Mutating a nanobody against a DUF3168 domain-containing protein

The binder covers a face of β-strands and neighboring loops, where hydrophobic and charged side chains mingle, on a DUF3168 domain-containing protein from Alphaproteobacteria. Every structure and binding verdict here comes from computation, not experiment.

Target: MTAAEAIMTAATAALQALEGVGVYDGAPLRASFPYAVVDAGAETDWSHKNGVGRELRIAVTLRDGGERPTRLRRLMGEAEAALAAVAEMAGWHLVTLRHVRSRLVREGRGAEPRGWMGVIEFRARMLALDTV

Starting nanobody: QVQLVQSGGGLVQAGGSLRLSCAASVRPDDILVRGWYRQAPGKQRELVADIFPLSTKVYADSGKGRFTISRDNAKNTVYLQMNRLKPEDTAVYYCHAAVDYADGDSAWGQGTQVTVSS

Folding the sequences together gives this model.
């Protein structure tokens, strides 16, 4: 299991704590609002003399409808808190999960109903667990 | 203020291929999600493909397995490779970006016609 696979699984599981939110580590074609998608970037080497390490970005993208972003803002805070509790996962130890930035934008499509999109980005640094 | 400039498209025989391109005027870091939509005459605009901030891609069932969305950050460009085209794919195709810039809203390309003849 790669570092990306491990953190995607752990992050998706942690986000299940968000009440009433569909959480996906793949792509939902037709998901009801509100929903969250977990996304991972390329792994780069973060190895040390005594162990294999990986660094990567992860992002949580949240989408919601309605005229105001109040619920989406709350869900973004909840998602960040849920991810802060992630520590260890299959084959990997999460050394740091540093918040990079959060962005919230109004998402309009001309005549379509107005919606909201929030993106929370993190940088993860992970060490492979030694299994005997 | 955000400009999305499309290229590609045109007339193609069924079974053929086209690649659509969409260059953005803002940096990749200012774009949250990019995607492709299409609108056939008398129908609502529908999602074709999205690419999320890092690597996740979404495809509508109508194009799944035939269409590929990709991104080139050096050129600030998103592509839609459309293979094994069918007459049902005939539509105006629009690129879209959700942007965190000045206006904090969606940007749309000008549209490009794709026509697939039998």
């Amino acid at each position: 299991m790669t570092a990306a696979e491990a953190i995607m699984t752990a992050a998706t599981a942690a986000l299940q704590a968000l009440e009433g939110v569909g959480v996906y580590d793949g792509a939902p074609l037709r998901a009801s609002f509100p929903y969250a998608v977990v996304d991972a970037g390329a792994e780069t080497d973060w190895s040390h003399k005594n162990g294999v390490g990986r660094e990567l970005r992860i992002a949580v993208t949240l989408r919601d409808g309605g005229e105001r972003p109040t619920r989406l803002r709350r869900l973004m805070g909840e998602a960040e808190a849920a991810l802060a509790a992630v520590a260890e996962m299959a084959g990997w130890h999460l050394v740091t999960l540093r918040h990079v930035r959060s962005r919230l934008v109004r998402e309009g499509r001309g005549a379509e109903p107005r919606g909201w999109m929030g993106v929370i980005e993190f940088r993860a640094r992970m060490l492979a667990l030694d299994t005997v | 203020q955000v400009q999305l400039v499309q290229s590609g498209g045109g007339l193609v025989q069924a079974g053929g291929s086209l690649r659509l391109s969409c260059a953005a005027s803002v940096r990749p870091d200012d774009i949250l999600v990019r995607g492709w939509y299409r609108q056939a005459p008398g129908k609502q605009r529908e999602l074709v493909a999205d690419i999320f901030p890092l690597s996740t891609k979404v495809y509508a069932d109508s194009g799944k397995g035939r269409f590929t969305i990709s991104r080139d950050n050096a050129k600030n460009t998103v592509y839609l490779q459309m293979n094994r085209l069918k007459p049902e794919d005939t539509a105006v195709y629009y690129c879209h970006a959700a942007v965190d810039y000045a206006d904090g809203d969606s940007a749309w390309g000008q549209g490009t016609q794709v026509t697939v003849s039998s």

Residues are numbered sequentially along each chain, not by antibody convention. All mutations are in the binder. Each variant is built on and compared with the baseline, the best design so far.

1. Problem: What do Ser55→Tyr in CDR2 and Ser106→Gly in CDR3 do? Solution: They are predicted to weaken binding. Ser55 hydrogen-bonds to target Asp39 and Ala40; tyrosine keeps only the backbone bond to Asp39 and lies against target Ala40 and Gly41, perhaps a tight spot for a ring. Gly106 trades a bond to target Gly108 for one to Arg106.

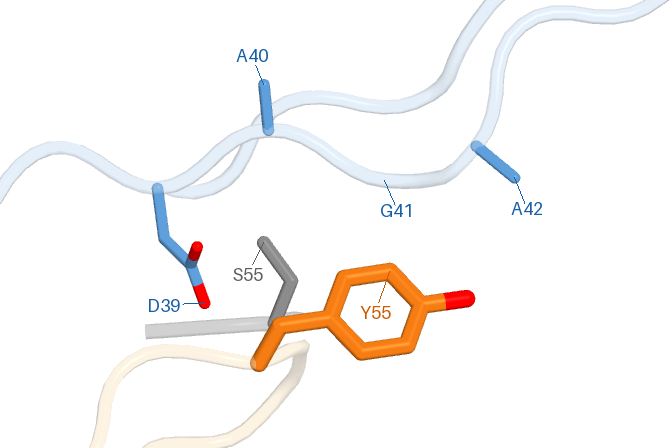
Ser55→Tyr beside target Asp39, Ala40 and Gly41, with the old side chain gray, the new one orange and the target blue. Only one of the repeated predictions is pictured each time, with dashes for its possible hydrogen bonds; the description keeps to bonds found in a majority of the models.

2. Problem: How do Phe52→Ser and Thr56→Ile, both in CDR2, fare? Solution: Predicted binding is greatly reduced. Phe52 rests on target Val37 and Thr61, and Thr56 hydrogen-bonds to target Asp39. The variant cannot be placed reliably, so its contacts are unknown, but serine lacks the ring and isoleucine the hydroxyl.

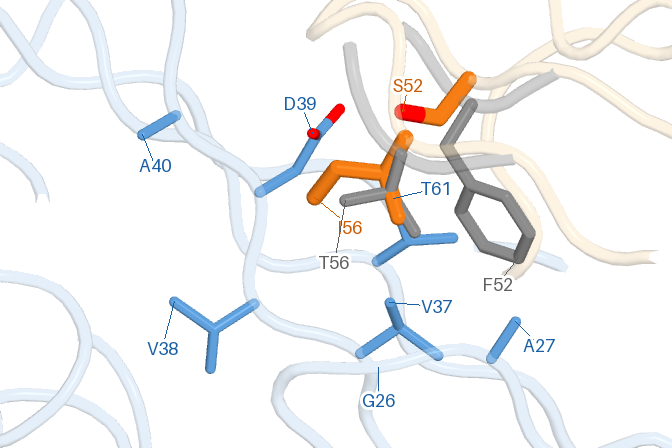
Phe52→Ser and Thr56→Ile, laid onto the baseline's pose, near target Val37, Asp39 and Thr61.

3. Problem: What follows from Leu32→Tyr in CDR1 and Ala98→Ile in CDR3? Solution: The variant is far inferior by the score. Both original residues only graze the target. Tyr32 now meets target Arg103 and Val119, and Ile98 meets Val105, Glu107 and Met117, while binder Pro53 loses target Val119. The added bulk may shift the binder unfavorably.

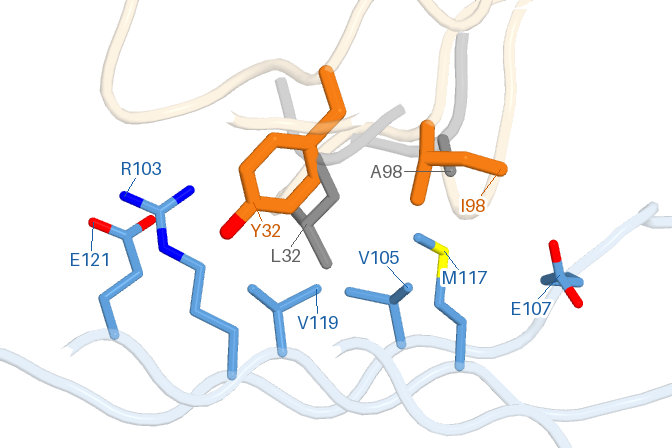
Leu32→Tyr and Ala98→Ile near target Arg103, Val105, Met117 and Val119.

4. Problem: What about Ser55→Gly in CDR2 with Gly104→Ser in CDR3? Solution: Predicted binding is improved, and this becomes the baseline. Position 55 gives up its hydrogen bonds and just brushes target Asp39, while either residue at 104 hardly reaches target Arg106. Contacts do not explain the gain; glycine's flexibility may ease the CDR2 turn.

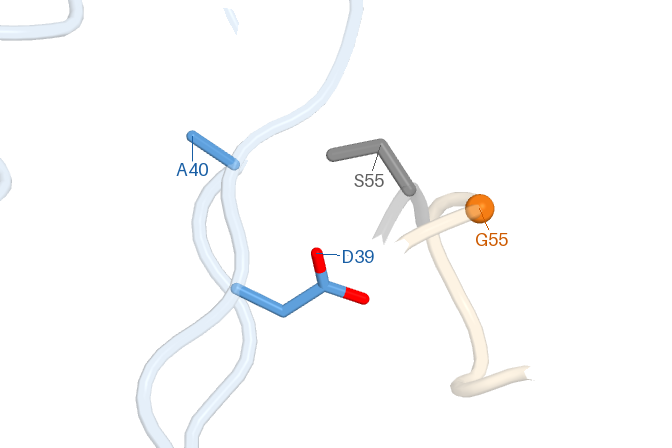
Ser55→Gly beside target Asp39 and Ala40.

5. Problem: How does the baseline take Val58→Phe in CDR2 and Ala98→Lys in CDR3? Solution: They are predicted to weaken binding sharply. Phe58 adds target Gly26 to valine's contacts with Ala27 and Pro28. Lys98 keeps target Glu107 but loses Met117, and binder Ser106 loses its bond to target Gly108. A long, charged side chain may suit the hydrophobic methionine poorly.

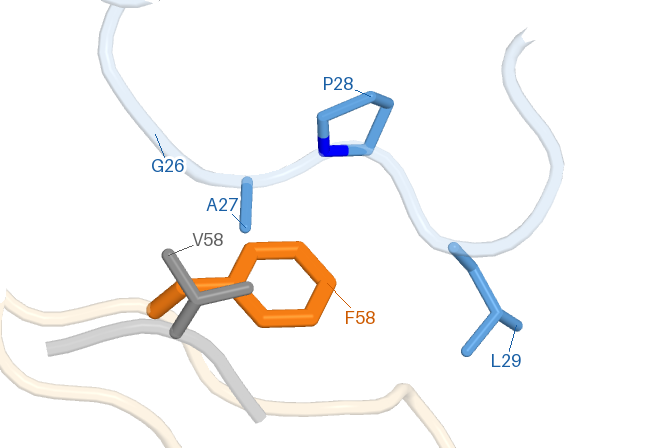
Val58→Phe by target Gly26, Ala27, Pro28 and Leu29.

6. Problem: What happens with Leu54→Ile and Gly55→Val in CDR2? Solution: By the score, the variant is much inferior. Leu54 nestles among target residues 39–41 and 57–59; isoleucine loses Ile58 from that set. Val55 gains a backbone bond to target Asp39 and touches Gly41, but binder Pro53 leaves target Val119. Two adjacent β-branched residues may strain the turn.

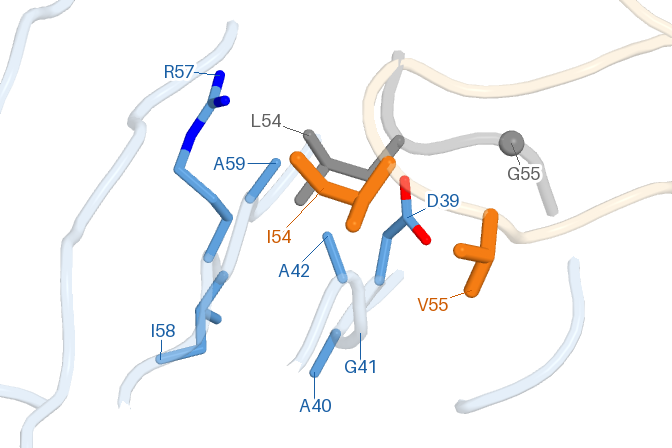
Leu54→Ile and Gly55→Val among target Asp39, Gly41, Arg57 and Ile58.

7. Problem: What is the effect of Pro53→Leu in CDR2 and Ala98→Val in CDR3? Solution: They are predicted to strengthen binding and are carried into the baseline. Leu53 exchanges contact with target Val119 for Glu121 and forms a backbone hydrogen bond to Asp39, plausibly because it has the amide hydrogen proline lacks. Val98 keeps target Glu107 and Met117, and binder Val58 and Asp61 gain target Leu29 and Arg30, respectively. Neither mutation can be credited alone.

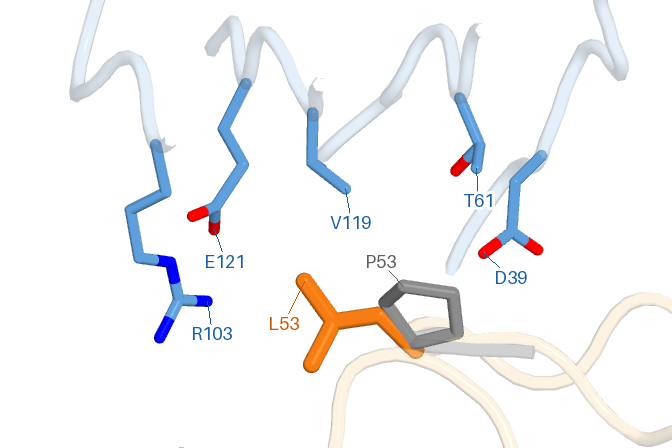
Pro53→Leu near target Asp39, Val119 and Glu121.

8. Problem: How do Leu32→Ser in CDR1 and Leu53→Met in CDR2 compare? Solution: Predicted binding is much reduced. In this baseline Leu32 sits on target Arg103, Val105, Met117 and Val119, a largely hydrophobic patch that small, polar serine scarcely reaches. Binder Asp29 also loses its salt bridge to target Arg101. Met53 preserves leucine's contacts, so position 32 seems the likelier cause.

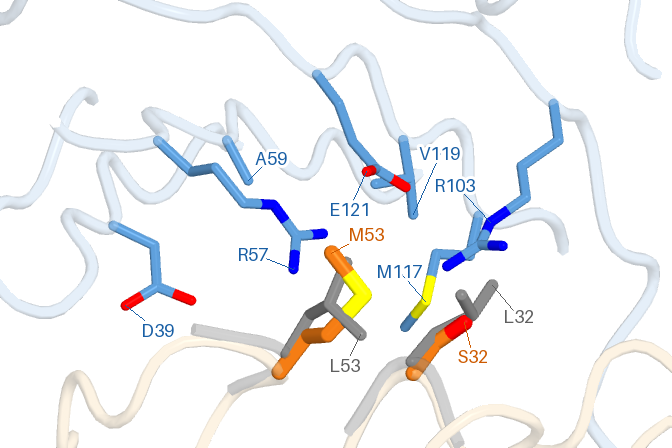
Leu32→Ser and Leu53→Met near target Arg103, Met117, Val119 and Glu121.

9. Problem: What comes of Val58→Leu in CDR2 with Asp100→Asn in CDR3? Solution: Predicted binding is about unchanged, and the baseline stays. Position 58 moves from target Leu29 to Gly26. Asn100 still lies on target Arg103 and Val105 but loses the salt bridge to the arginine. That bridge may matter little, or a new bond from binder Thr56 to target Val38 may compensate.

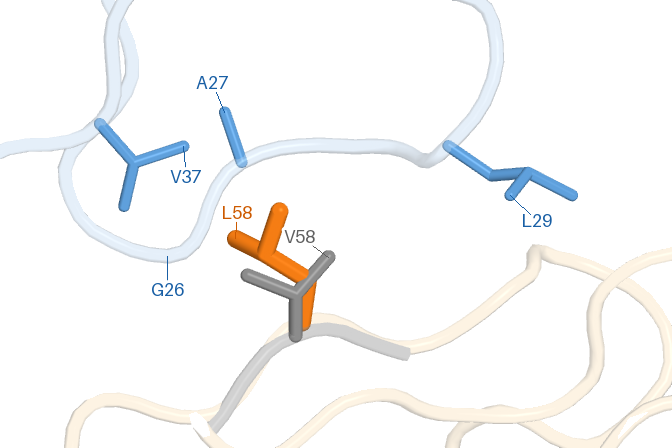
Val58→Leu near target Gly26, Ala27 and Leu29.

10. Problem: What do Leu53→Met and Thr56→Ser do in CDR2? Solution: The pair is inferior by the score. Met53 keeps target Glu121 but this time loses the backbone bond to Asp39. Ser56 retains its backbone bond to that aspartate but not threonine's side-chain bond, and binder Asp61 parts from target Arg30. Together these losses may loosen CDR2.

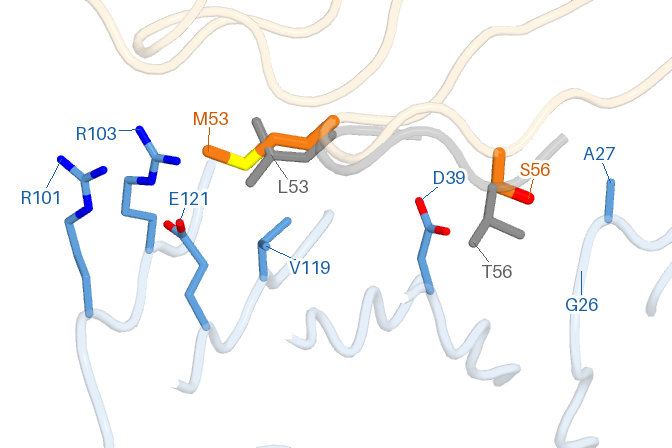
Leu53→Met and Thr56→Ser near target Asp39 and Glu121.

11. Problem: How do Leu32→Trp in CDR1 and Lys57→Leu in CDR2 fare? Solution: They are predicted to weaken binding greatly. Trp32 adds target Leu104 and Gly118 to leucine's contacts, but binder Asp29 loses its bonds to target Arg101 and Arg103, suggesting that the large ring displaces CDR1. Position 57, formerly just skimming target Gly26, gains a backbone bond to Tyr24.

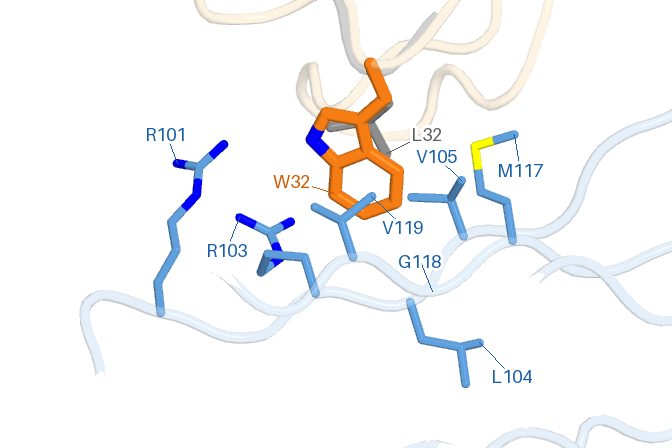
Leu32→Trp by target Arg103, Val105, Met117 and Val119.

12. Problem: What about Asp105→Tyr and Ser106→Asp in CDR3? Solution: The variant is roughly level by the score and is not kept. Tyr105 gives up aspartate's salt bridge to target Arg109, while Asp106 maintains serine's bond to the target Gly108 backbone. The bridge appears dispensable, perhaps because water competes for it on this loop.

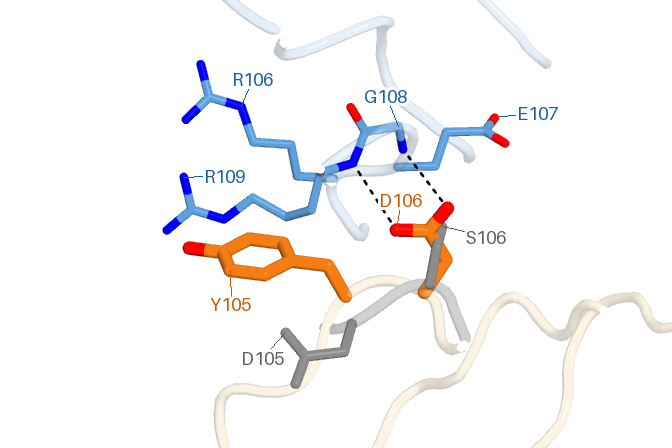
Asp105→Tyr and Ser106→Asp beside target Gly108 and Arg109.

13. Problem: What follows from Ser104→Gly and Ser106→Asp in CDR3? Solution: Predicted binding holds about steady, as does the baseline. Neither residue at 104 makes firm contact. Asp106 keeps the bond to target Gly108 and adds packing, possibly offset by the like charge of target Glu107. Since restoring Gly104 shows no evident cost, Gly55 probably drove variant 4's gain.

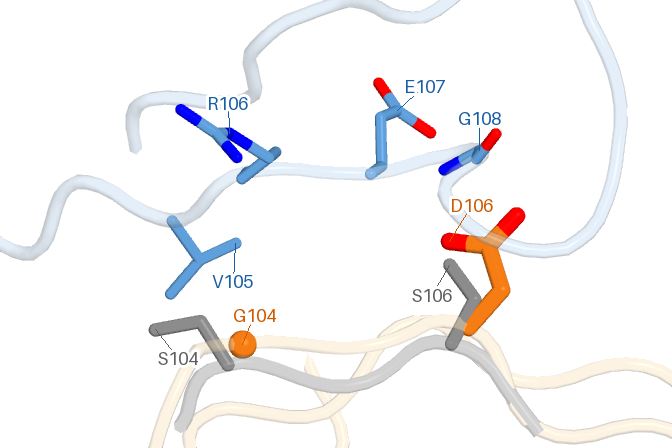
Ser104→Gly and Ser106→Asp near target Arg106, Glu107 and Gly108.

14. Problem: What is the effect of Thr56→Phe in CDR2 and Asp103→Ser in CDR3? Solution: Predicted binding is essentially unchanged, so the baseline remains. Phe56 keeps the backbone bond to target Asp39 and spreads onto Met8, Asp25, Gly26 and Val37, perhaps repaying the lost hydroxyl bond. Ser103 drops a backbone bond to target Arg109. This tolerance at 56 casts suspicion on Phe52→Ser in variant 2.

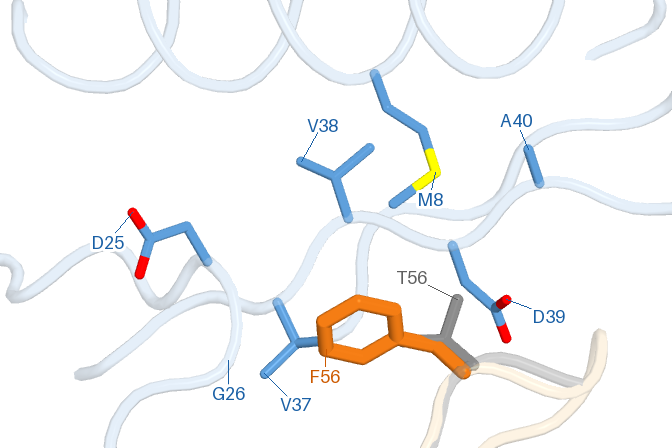
Thr56→Phe among target Met8, Asp25, Gly26, Val37 and Asp39.

15. Problem: What happens with Tyr59→Gln in CDR2 and Asp103→Ser in CDR3? Solution: The variant about ties by the score and is set aside. Position 59 loses its backbone bond to target Leu29, and 103 its bond to target Arg109. Binder Asp61 and Lys64 also leave target Arg30 and Pro28, suggesting that these outer contacts contribute little.

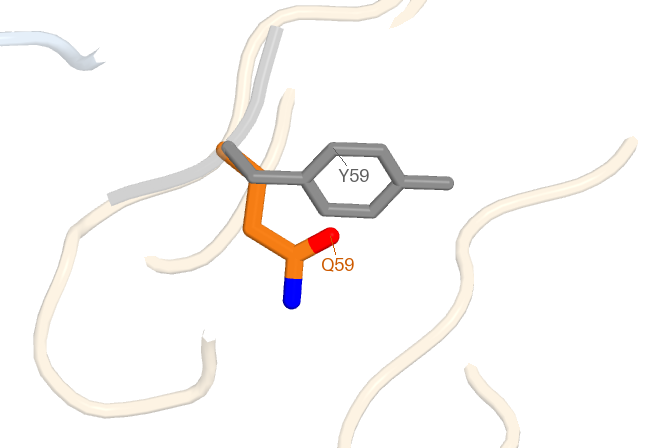
Tyr59→Gln, with no target residue near enough to be drawn.

The best design overall is variant 7, carrying Pro53→Leu, Ser55→Gly, Ala98→Val and Gly104→Ser. Its modelled interface is confident, and its predicted binding is greatly improved over the start.

Final nanobody: QVQLVQSGGGLVQAGGSLRLSCAASVRPDDILVRGWYRQAPGKQRELVADIFLLGTKVYADSGKGRFTISRDNAKNTVYLQMNRLKPEDTAVYYCHAVVDYADSDSAWGQGTQVTVSS

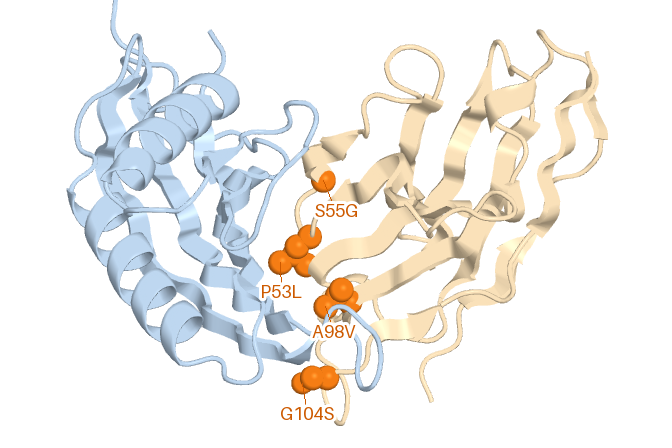
The final complex, with the target pale blue, the binder pale orange and side chains that differ from the start as orange spheres.

What does this target want? Because mutations came in pairs, single-position preferences are inferences. The predictions favor a CDR2 whose backbone hydrogen-bonds to target Asp39, with an aromatic Phe52 over target Val37 and Thr61, leucines at 53 and 54, and glycine at 55. Position 56 accepts threonine or phenylalanine. They also favor modest hydrophobic side chains, Leu32 and Val98, around target Met117, with binder Asp29 paired to target Arg101.

Binder positions 59, 100 and 103–105 look tolerant, and 106 takes serine or aspartate. The substitutions to avoid, each seen in a disfavored pair, are serine or large rings at 32, serine at 52, methionine at 53, isoleucine at 54, tyrosine or valine at 55, serine or isoleucine at 56, phenylalanine at 58, and isoleucine or lysine at 98. Here, fit appears to matter more than extra contact.